# Reading a nanobody interface with CobE

The target is the cobalamin biosynthesis protein CobE from Pseudomonas, with this sequence: MPDPVIIAGLGCRRGCTAAELHELLEKTLEQFALPLSALDGLASSTRKRGEAGLLQLAAGLGLPLDFYTAEQLMPYESQLSEGSEFVRELTGAASVAEASALAGAVERTGRSASLLCRKRRSTAATLAIARA

The binder is a nanobody (VHH) of 120 residues, which starts as: DVQLVESGGGLVQPGGSLRLSCAASGDIFNILLMGWYRQAPGKQRELVATIASGGDTNYADSVKGRFTISRDNAKNTVYLQMNSLRPEDTAVYYCNAIGQGRGRRLTEYWGQGTLVTVSS

A model of the two together, with the target as the first chain:
């Protein structure tokens, strides 16, 4: 069986720090009993390509960081939003974190992906983890 | 690999100005972020300012309104215009860059530093 590929997807507000992103990642990995070494890469939206915090996080961890266009994310956003509209209104729209994690895992493997960790939030950031 | 060379440091009186430059050379393909950090004696290195390849900037609160970061992508050079300098700005200023290396991994590069002293 091929080894699983694990991708962390990240969303953030403009100017979110690398420290906040790193803290959210560490807390989430601890909660799900995953070591940092389990991650194969990071993912986000192309709208976040200029966010220094994301770039600094990826460089500090030594991980690939891949960006996906709105068009590339749309199939995954549709999949995630098949839940009730009431739930979407309470929790917000499908997140860049979840969609980009799924997109990254599928792109790396060519296999379907599922979320290991649904969206987690901090003040300015969101994180999800996908496996394929 | 990427090499970063800072210039423009020196001694200046409080209220004065300096302009730092940092030129990147070597394997400079896909530099995504450039910036400046500083380290005062006995303190940890701290972020001063960053500029992404698309032009987005970020500043430490302590320098907002006094410092301006800019870049010239054709020359792979970043500048830090430092105005209204204060004694607490005294530090070694380090250029920093983040670029995409082999296998799409991001690598962080550091310059050797240039000393800025703000004193009467």

Residues are numbered sequentially along each chain, not by an antibody scheme. All structures here are computed, and each gain or loss in binding is a model's assessment of the interface, not a measurement.

## The site

The site centres on a helical stretch of CobE carrying A52, L55, Q56, A58 and A59. Leucine and the alanines offer a nonpolar surface, while Q56 offers hydrogen bonds. A loop containing G50 precedes the helix, and another, from G62 to P64, leads into a strand beginning at L65.

From the binder's CDR1 loop, L32 rests on target L55, and L33 on A52, L55 and Q56. Binder A52, in CDR2, meets target G50, and framework Y37 hydrogen-bonds to target Q56. CDR3 spans the helix, the following loop and the start of the strand through I98, R105 and L106.

Each variant is built on the best design so far, the baseline, and compared with it.

## Variant 1: G103Q

G103Q gives a polar side chain to a CDR3 glycine that only grazes target P64. The variant's predicted engagement with the target fades, so the baseline stays.

Q103 finds no steady partner, and binder L106 loses its packing on target L65. The change may disturb the neighbouring part of CDR3 while adding nothing in return.

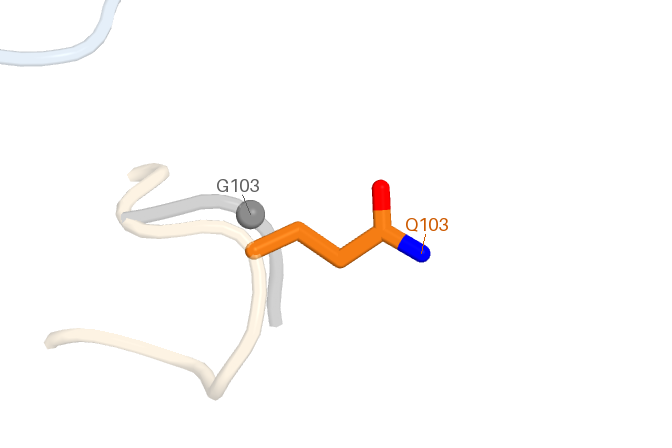
G103Q, with the old side chain in gray and the new in orange; target residues are blue in close-ups, but none is near enough to be drawn here. Each close-up shows one of several predicted models, with close polar atoms joined by dashes; the text follows the consensus of the predictions, so the two can differ.

## Variant 2: D56E and L106F

D56E lengthens a CDR2 acid that brushes target R14 and G50. L106F puts an aromatic ring in place of the CDR3 leucine lying against target L55, A58, A59 and L65. Against the baseline, the pair is predicted to make a far poorer binder, and both changes are dropped.

The model cannot place this binder with confidence, so there are no new contacts to read. Phenylalanine may be too bulky for the space between helix and strand, but its effect cannot be separated from that of D56E.

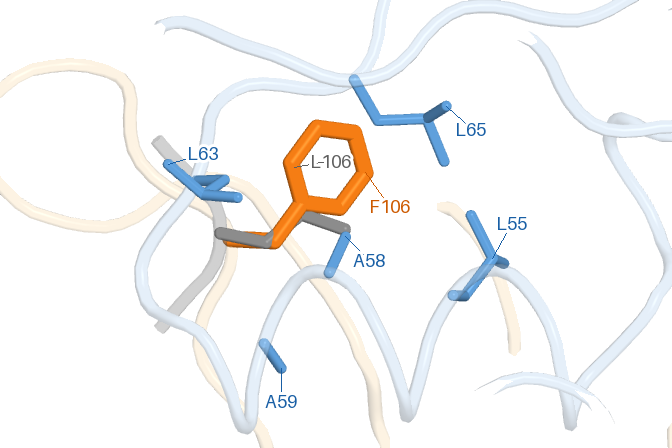
L106F, shown with target L55, A58, A59, L63 and L65.

## Variant 3: R105F

R105F replaces a CDR3 arginine that hydrogen-bonds to the backbone of target G62 and leans on P64. If you make this change, predicted binding goes up, and the variant becomes the baseline.

F105 gives up the hydrogen bond and lies along target G62, L63 and P64. A flat, nonpolar ring plausibly covers this loop better than a flexible, charged chain.

Adjustments elsewhere may also contribute. Binder E108 now packs against target Q56 and hydrogen-bonds to it, while L33 trades target Q56 for G50. Binder A52 loses target G50, and I98 loses target A59.

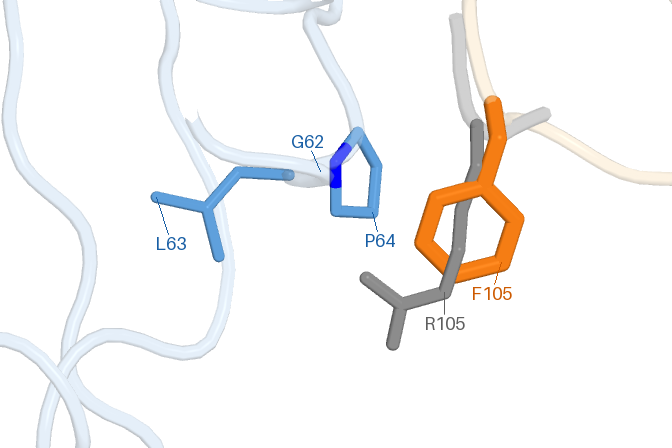
R105F beside target G62, L63 and P64.

## Variant 4: T107Y

T107Y enlarges a CDR3 threonine that makes only glancing contact with target A59. Swapping in tyrosine is expected to give a stronger binder, and the change joins F105 in the baseline.

Y107 itself still only skims A59. However, binder R104 gains a backbone-to-backbone hydrogen bond with target L65, and L106 settles against target A58, a contact also seen at the start. The benefit may be indirect, with tyrosine favoring a CDR3 shape that fits against the strand.

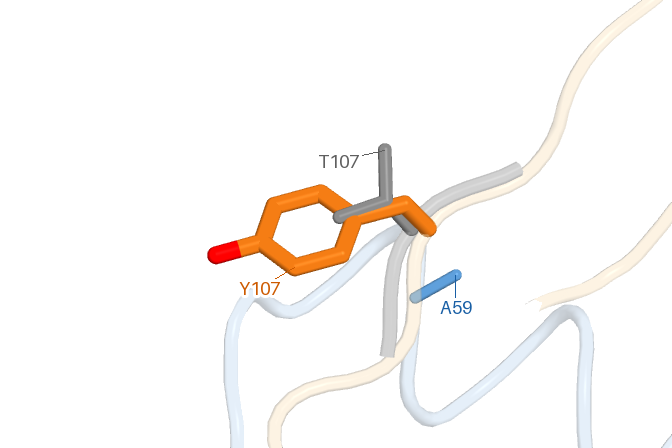
T107Y near target A59.

## Variant 5: I98S

I98S puts a small polar residue in place of the CDR3 isoleucine touching target L55 and Q56. The variant's modelled engagement with the target intensifies, and it becomes the baseline.

S98 keeps the contact with L55 but not Q56, and binder Q100 gains a hydrogen bond to the backbone of target L65. That bond may outweigh the lost packing, though the contacts do not show why it forms.

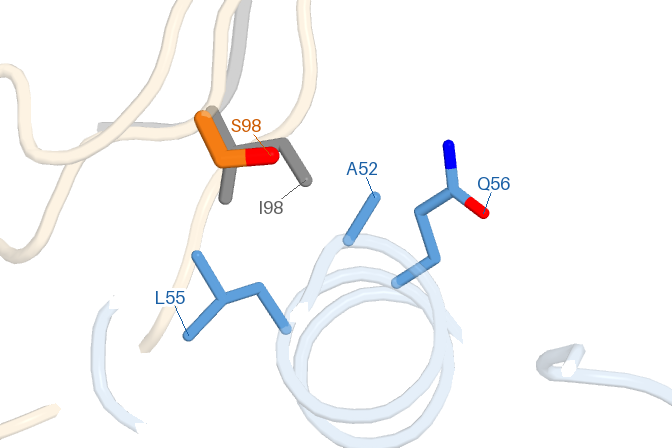
I98S with target A52, L55 and Q56.

## Variant 6: S98I and L106V

S98I returns isoleucine to the position where serine touches target L55. L106V shortens the leucine that sits against target L55, A58, A59 and L65. Against the baseline, the pair is predicted to make a better binder, and both changes are carried forward.

I98 again reaches target L55 and Q56, and V106 keeps all of leucine's partners. This design differs from variant 4 only by L106V and ranks above it, so valine is favored when position 98 is isoleucine. Its compact, branched side chain probably fits this nonpolar patch more easily. Serine at 98 is untested alongside valine.

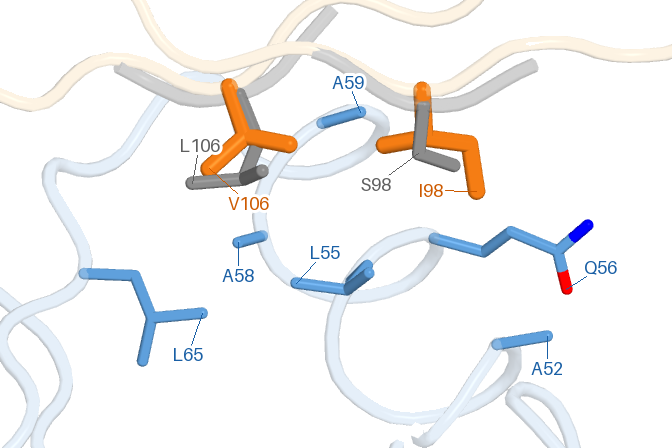
L106V and S98I with target A52, L55, Q56, A58, A59 and L65.

## Variant 7: L33T and V106P

L33T puts a smaller, polar residue where the CDR1 leucine covers target G50, A52 and L55. V106P replaces the valine on target L55, A58, A59 and L65. If you make both changes, computed binding drops sharply, and neither is kept.

The binder adopts a different pose. T33 packs against target Q31 and hydrogen-bonds to its backbone, while P106 meets target F32. Threonine offers less nonpolar surface, and proline restricts the backbone and removes its NH donor. Either change, or both, could undermine the original fit.

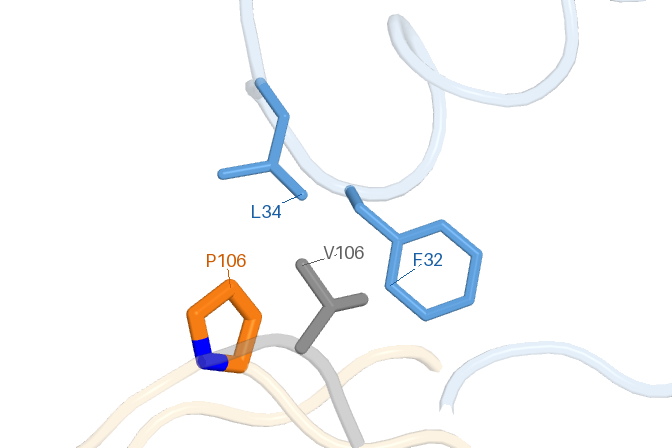
V106P with target F32 and L34, the old binder overlaid on the new pose.

## Variant 8: L33M

L33M exchanges the same leucine, on target G50, A52 and L55, for a longer, unbranched side chain. Swapping in methionine is predicted to leave a weaker binder, so L33 stays.

M33 keeps those partners and adds target E51. Touching more residues need not mean fitting better: methionine may match the surface less closely, or pay more to hold its flexible chain still.

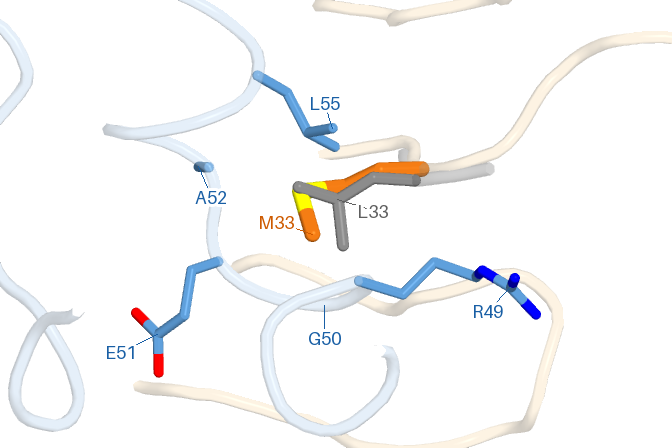
L33M with target R49, G50, E51, A52 and L55.

## Variant 9: Q100L

Q100L replaces the CDR3 glutamine that hydrogen-bonds to the backbone of target L65. The variant's engagement with the target is expected to weaken, and Q100 is retained.

L100 only brushes target R49 and L65. Leucine's side chain cannot form hydrogen bonds, and it gains little packing here, so the lost bond is the likely cost.

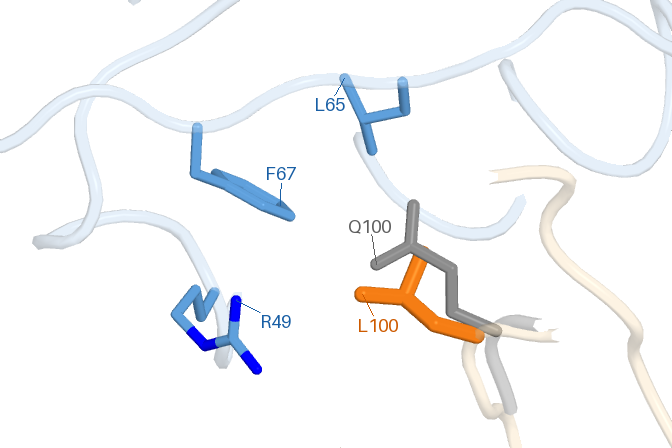
Q100L with target R49, L65 and F67.

## Variant 10: E108K

E108K reverses the charge of the CDR3 glutamate that packs against target Q56 and hydrogen-bonds to it. Relative to the baseline, the prediction is a far poorer binder, and the change is discarded.

K108 rests on target A59 instead. Binder L33 slips from target G50 and L55 to Q56, and F105 loses target G62. In CDR2, A52 regains target G50 and D56 forms a salt bridge with target R14, but these do not compensate. Lysine's side chain cannot accept a hydrogen bond as glutamate's can, and losing the link to Q56 may let the wider interface shift.

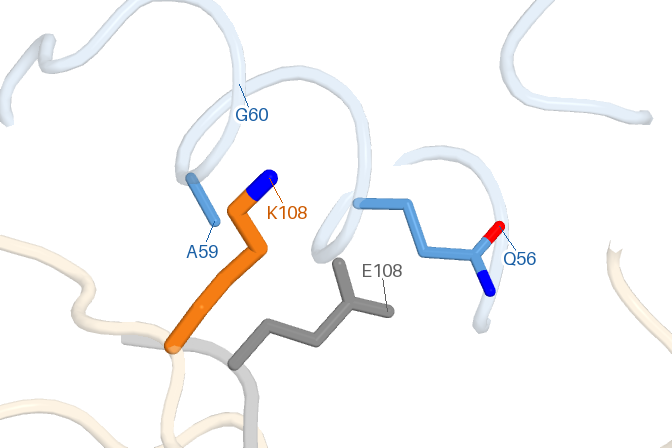
E108K with target Q56, A59 and G60.

## Variant 11: R104S

R104S shortens a CDR3 arginine whose backbone bonds to that of target L65. Its side chain packs and forms a salt bridge with target D66, but also lies near the like charge of target R108. If you make this change, modelled binding stays about level, and the baseline keeps R104.

S104 preserves the backbone bond, hydrogen-bonds to D66 and touches target P64. These contacts, with relief from charge repulsion, may offset the lost salt bridge.

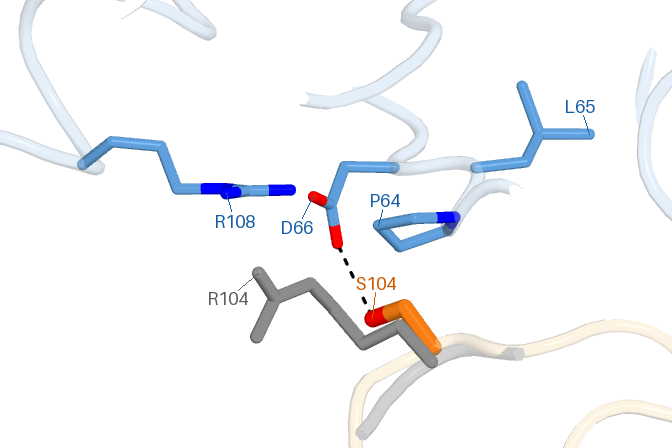
R104S with target P64, L65, D66 and R108.

## Variant 12: G103R

G103R puts a long, charged side chain on the glycine that grazes target P64. Swapping in arginine is predicted to leave a roughly equal binder, and the baseline stands.

R103 has the same marginal contact with P64. Glycine therefore seems dispensable here, and size alone cannot explain the result for glutamine.

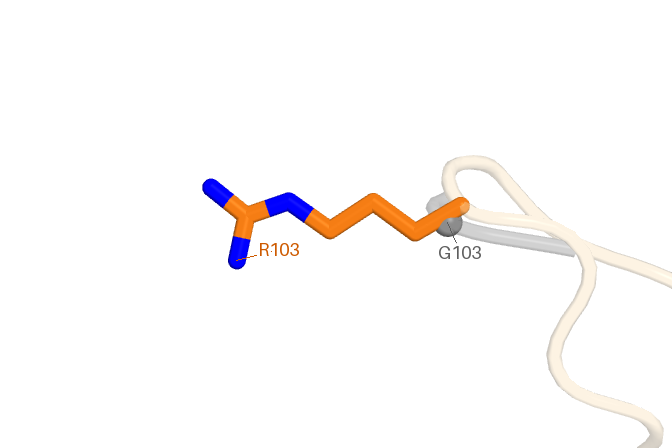
G103R, with no target residue close enough to be drawn.

## Variant 13: L32P and L33I

L32P and L33I alter neighbouring CDR1 leucines, the first touching target L55 and the second G50, A52 and L55. The variant's predicted engagement with the target falls steeply, and both leucines stay.

P32 and I33 keep the same partners, and binder I98 even gains target A52, so the contacts do not explain the loss. Proline might strain the loop, or isoleucine's branching might spoil the fit, but neither is tested alone.

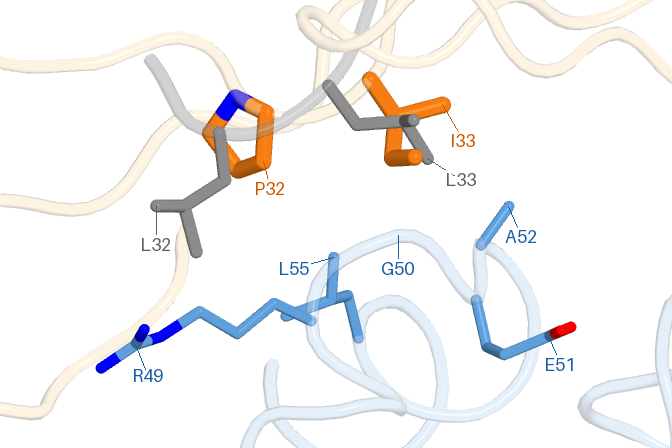
L33I and L32P with target R49, G50, E51, A52 and L55.

## Variant 14: N58T

N58T replaces a CDR2 asparagine that lies against target R14. Compared with the baseline, predicted binding is essentially unchanged, and N58 remains.

T58 makes only faint contact with R14. Loosening this contact has little apparent cost, which suggests that it contributes little.

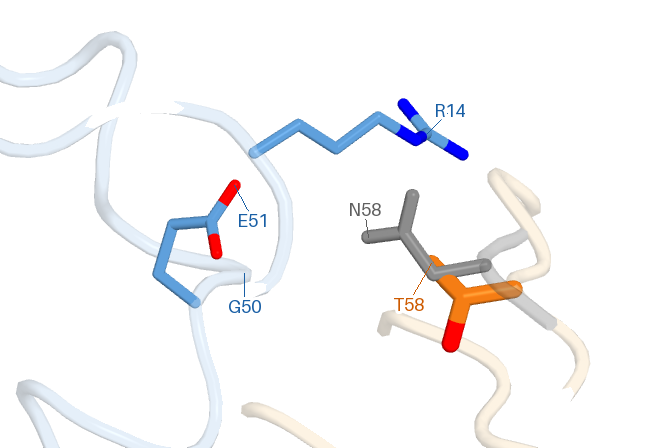
N58T with target R14, G50 and E51.

## Variant 15: G103L

G103L places a nonpolar side chain on the glycine at the edge of target P64. If you make this change, computed binding stays about where it is, and the baseline keeps G103.

Like arginine, leucine scarcely reaches P64, so the position probably offers a side chain little to grip. Why glutamine alone fares worse remains unclear.

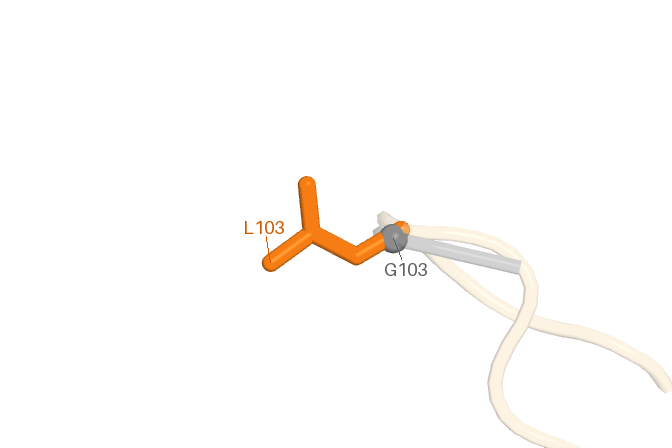
G103L, with no target residue near enough to appear.

## The resulting design

The best design overall is variant 6: DVQLVESGGGLVQPGGSLRLSCAASGDIFNILLMGWYRQAPGKQRELVATIASGGDTNYADSVKGRFTISRDNAKNTVYLQMNSLRPEDTAVYYCNAIGQGRGRFVYEYWGQGTLVTVSS

It differs from the start by R105F, L106V and T107Y, all in CDR3. It is predicted to bind far better than the starting nanobody, and its interface is modelled with confidence.

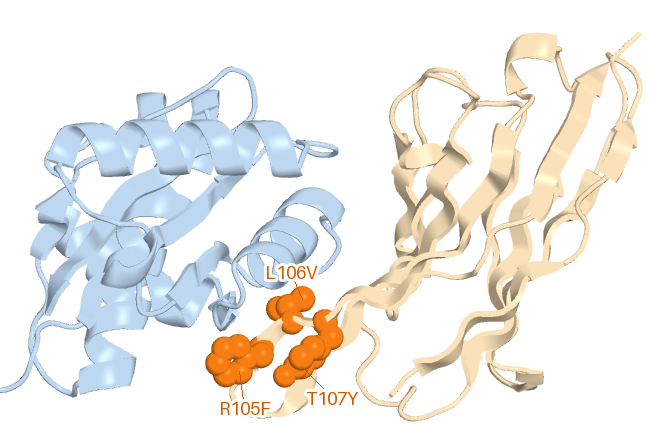
The whole final complex, with the target pale blue, the binder pale orange and the side chains that differ from the start as orange spheres.

## What CobE wants from a binder

The predictions favor well-fitted nonpolar side chains around target L55, supplied by binder L32, L33, I98 and V106. Leucine is preferred to methionine at 33, and valine to leucine at 106, while 98 can also take serine, at least alongside L106. Aromatic residues are favored at 105, covering the target's G62 to P64 loop, and at 107, where tyrosine seems to act indirectly.

Around this core, the predictions favor hydrogen bonds: binder Y37 and E108 to target Q56, and binder Q100 and the backbone of residue 104 to the backbone of target L65. There is more freedom at binder 104, which accepts serine, at 58, which accepts threonine, and at 103, which accepts arginine or leucine, though glutamine is disfavored.

The predictions argue against leucine at 100 and strongly against lysine at 108. They also strongly disfavor D56E with L106F, L33T with V106P, and L32P with L33I. Those pairs suggest caution with proline or extra bulk in the nonpolar core, although no single change in them can be blamed.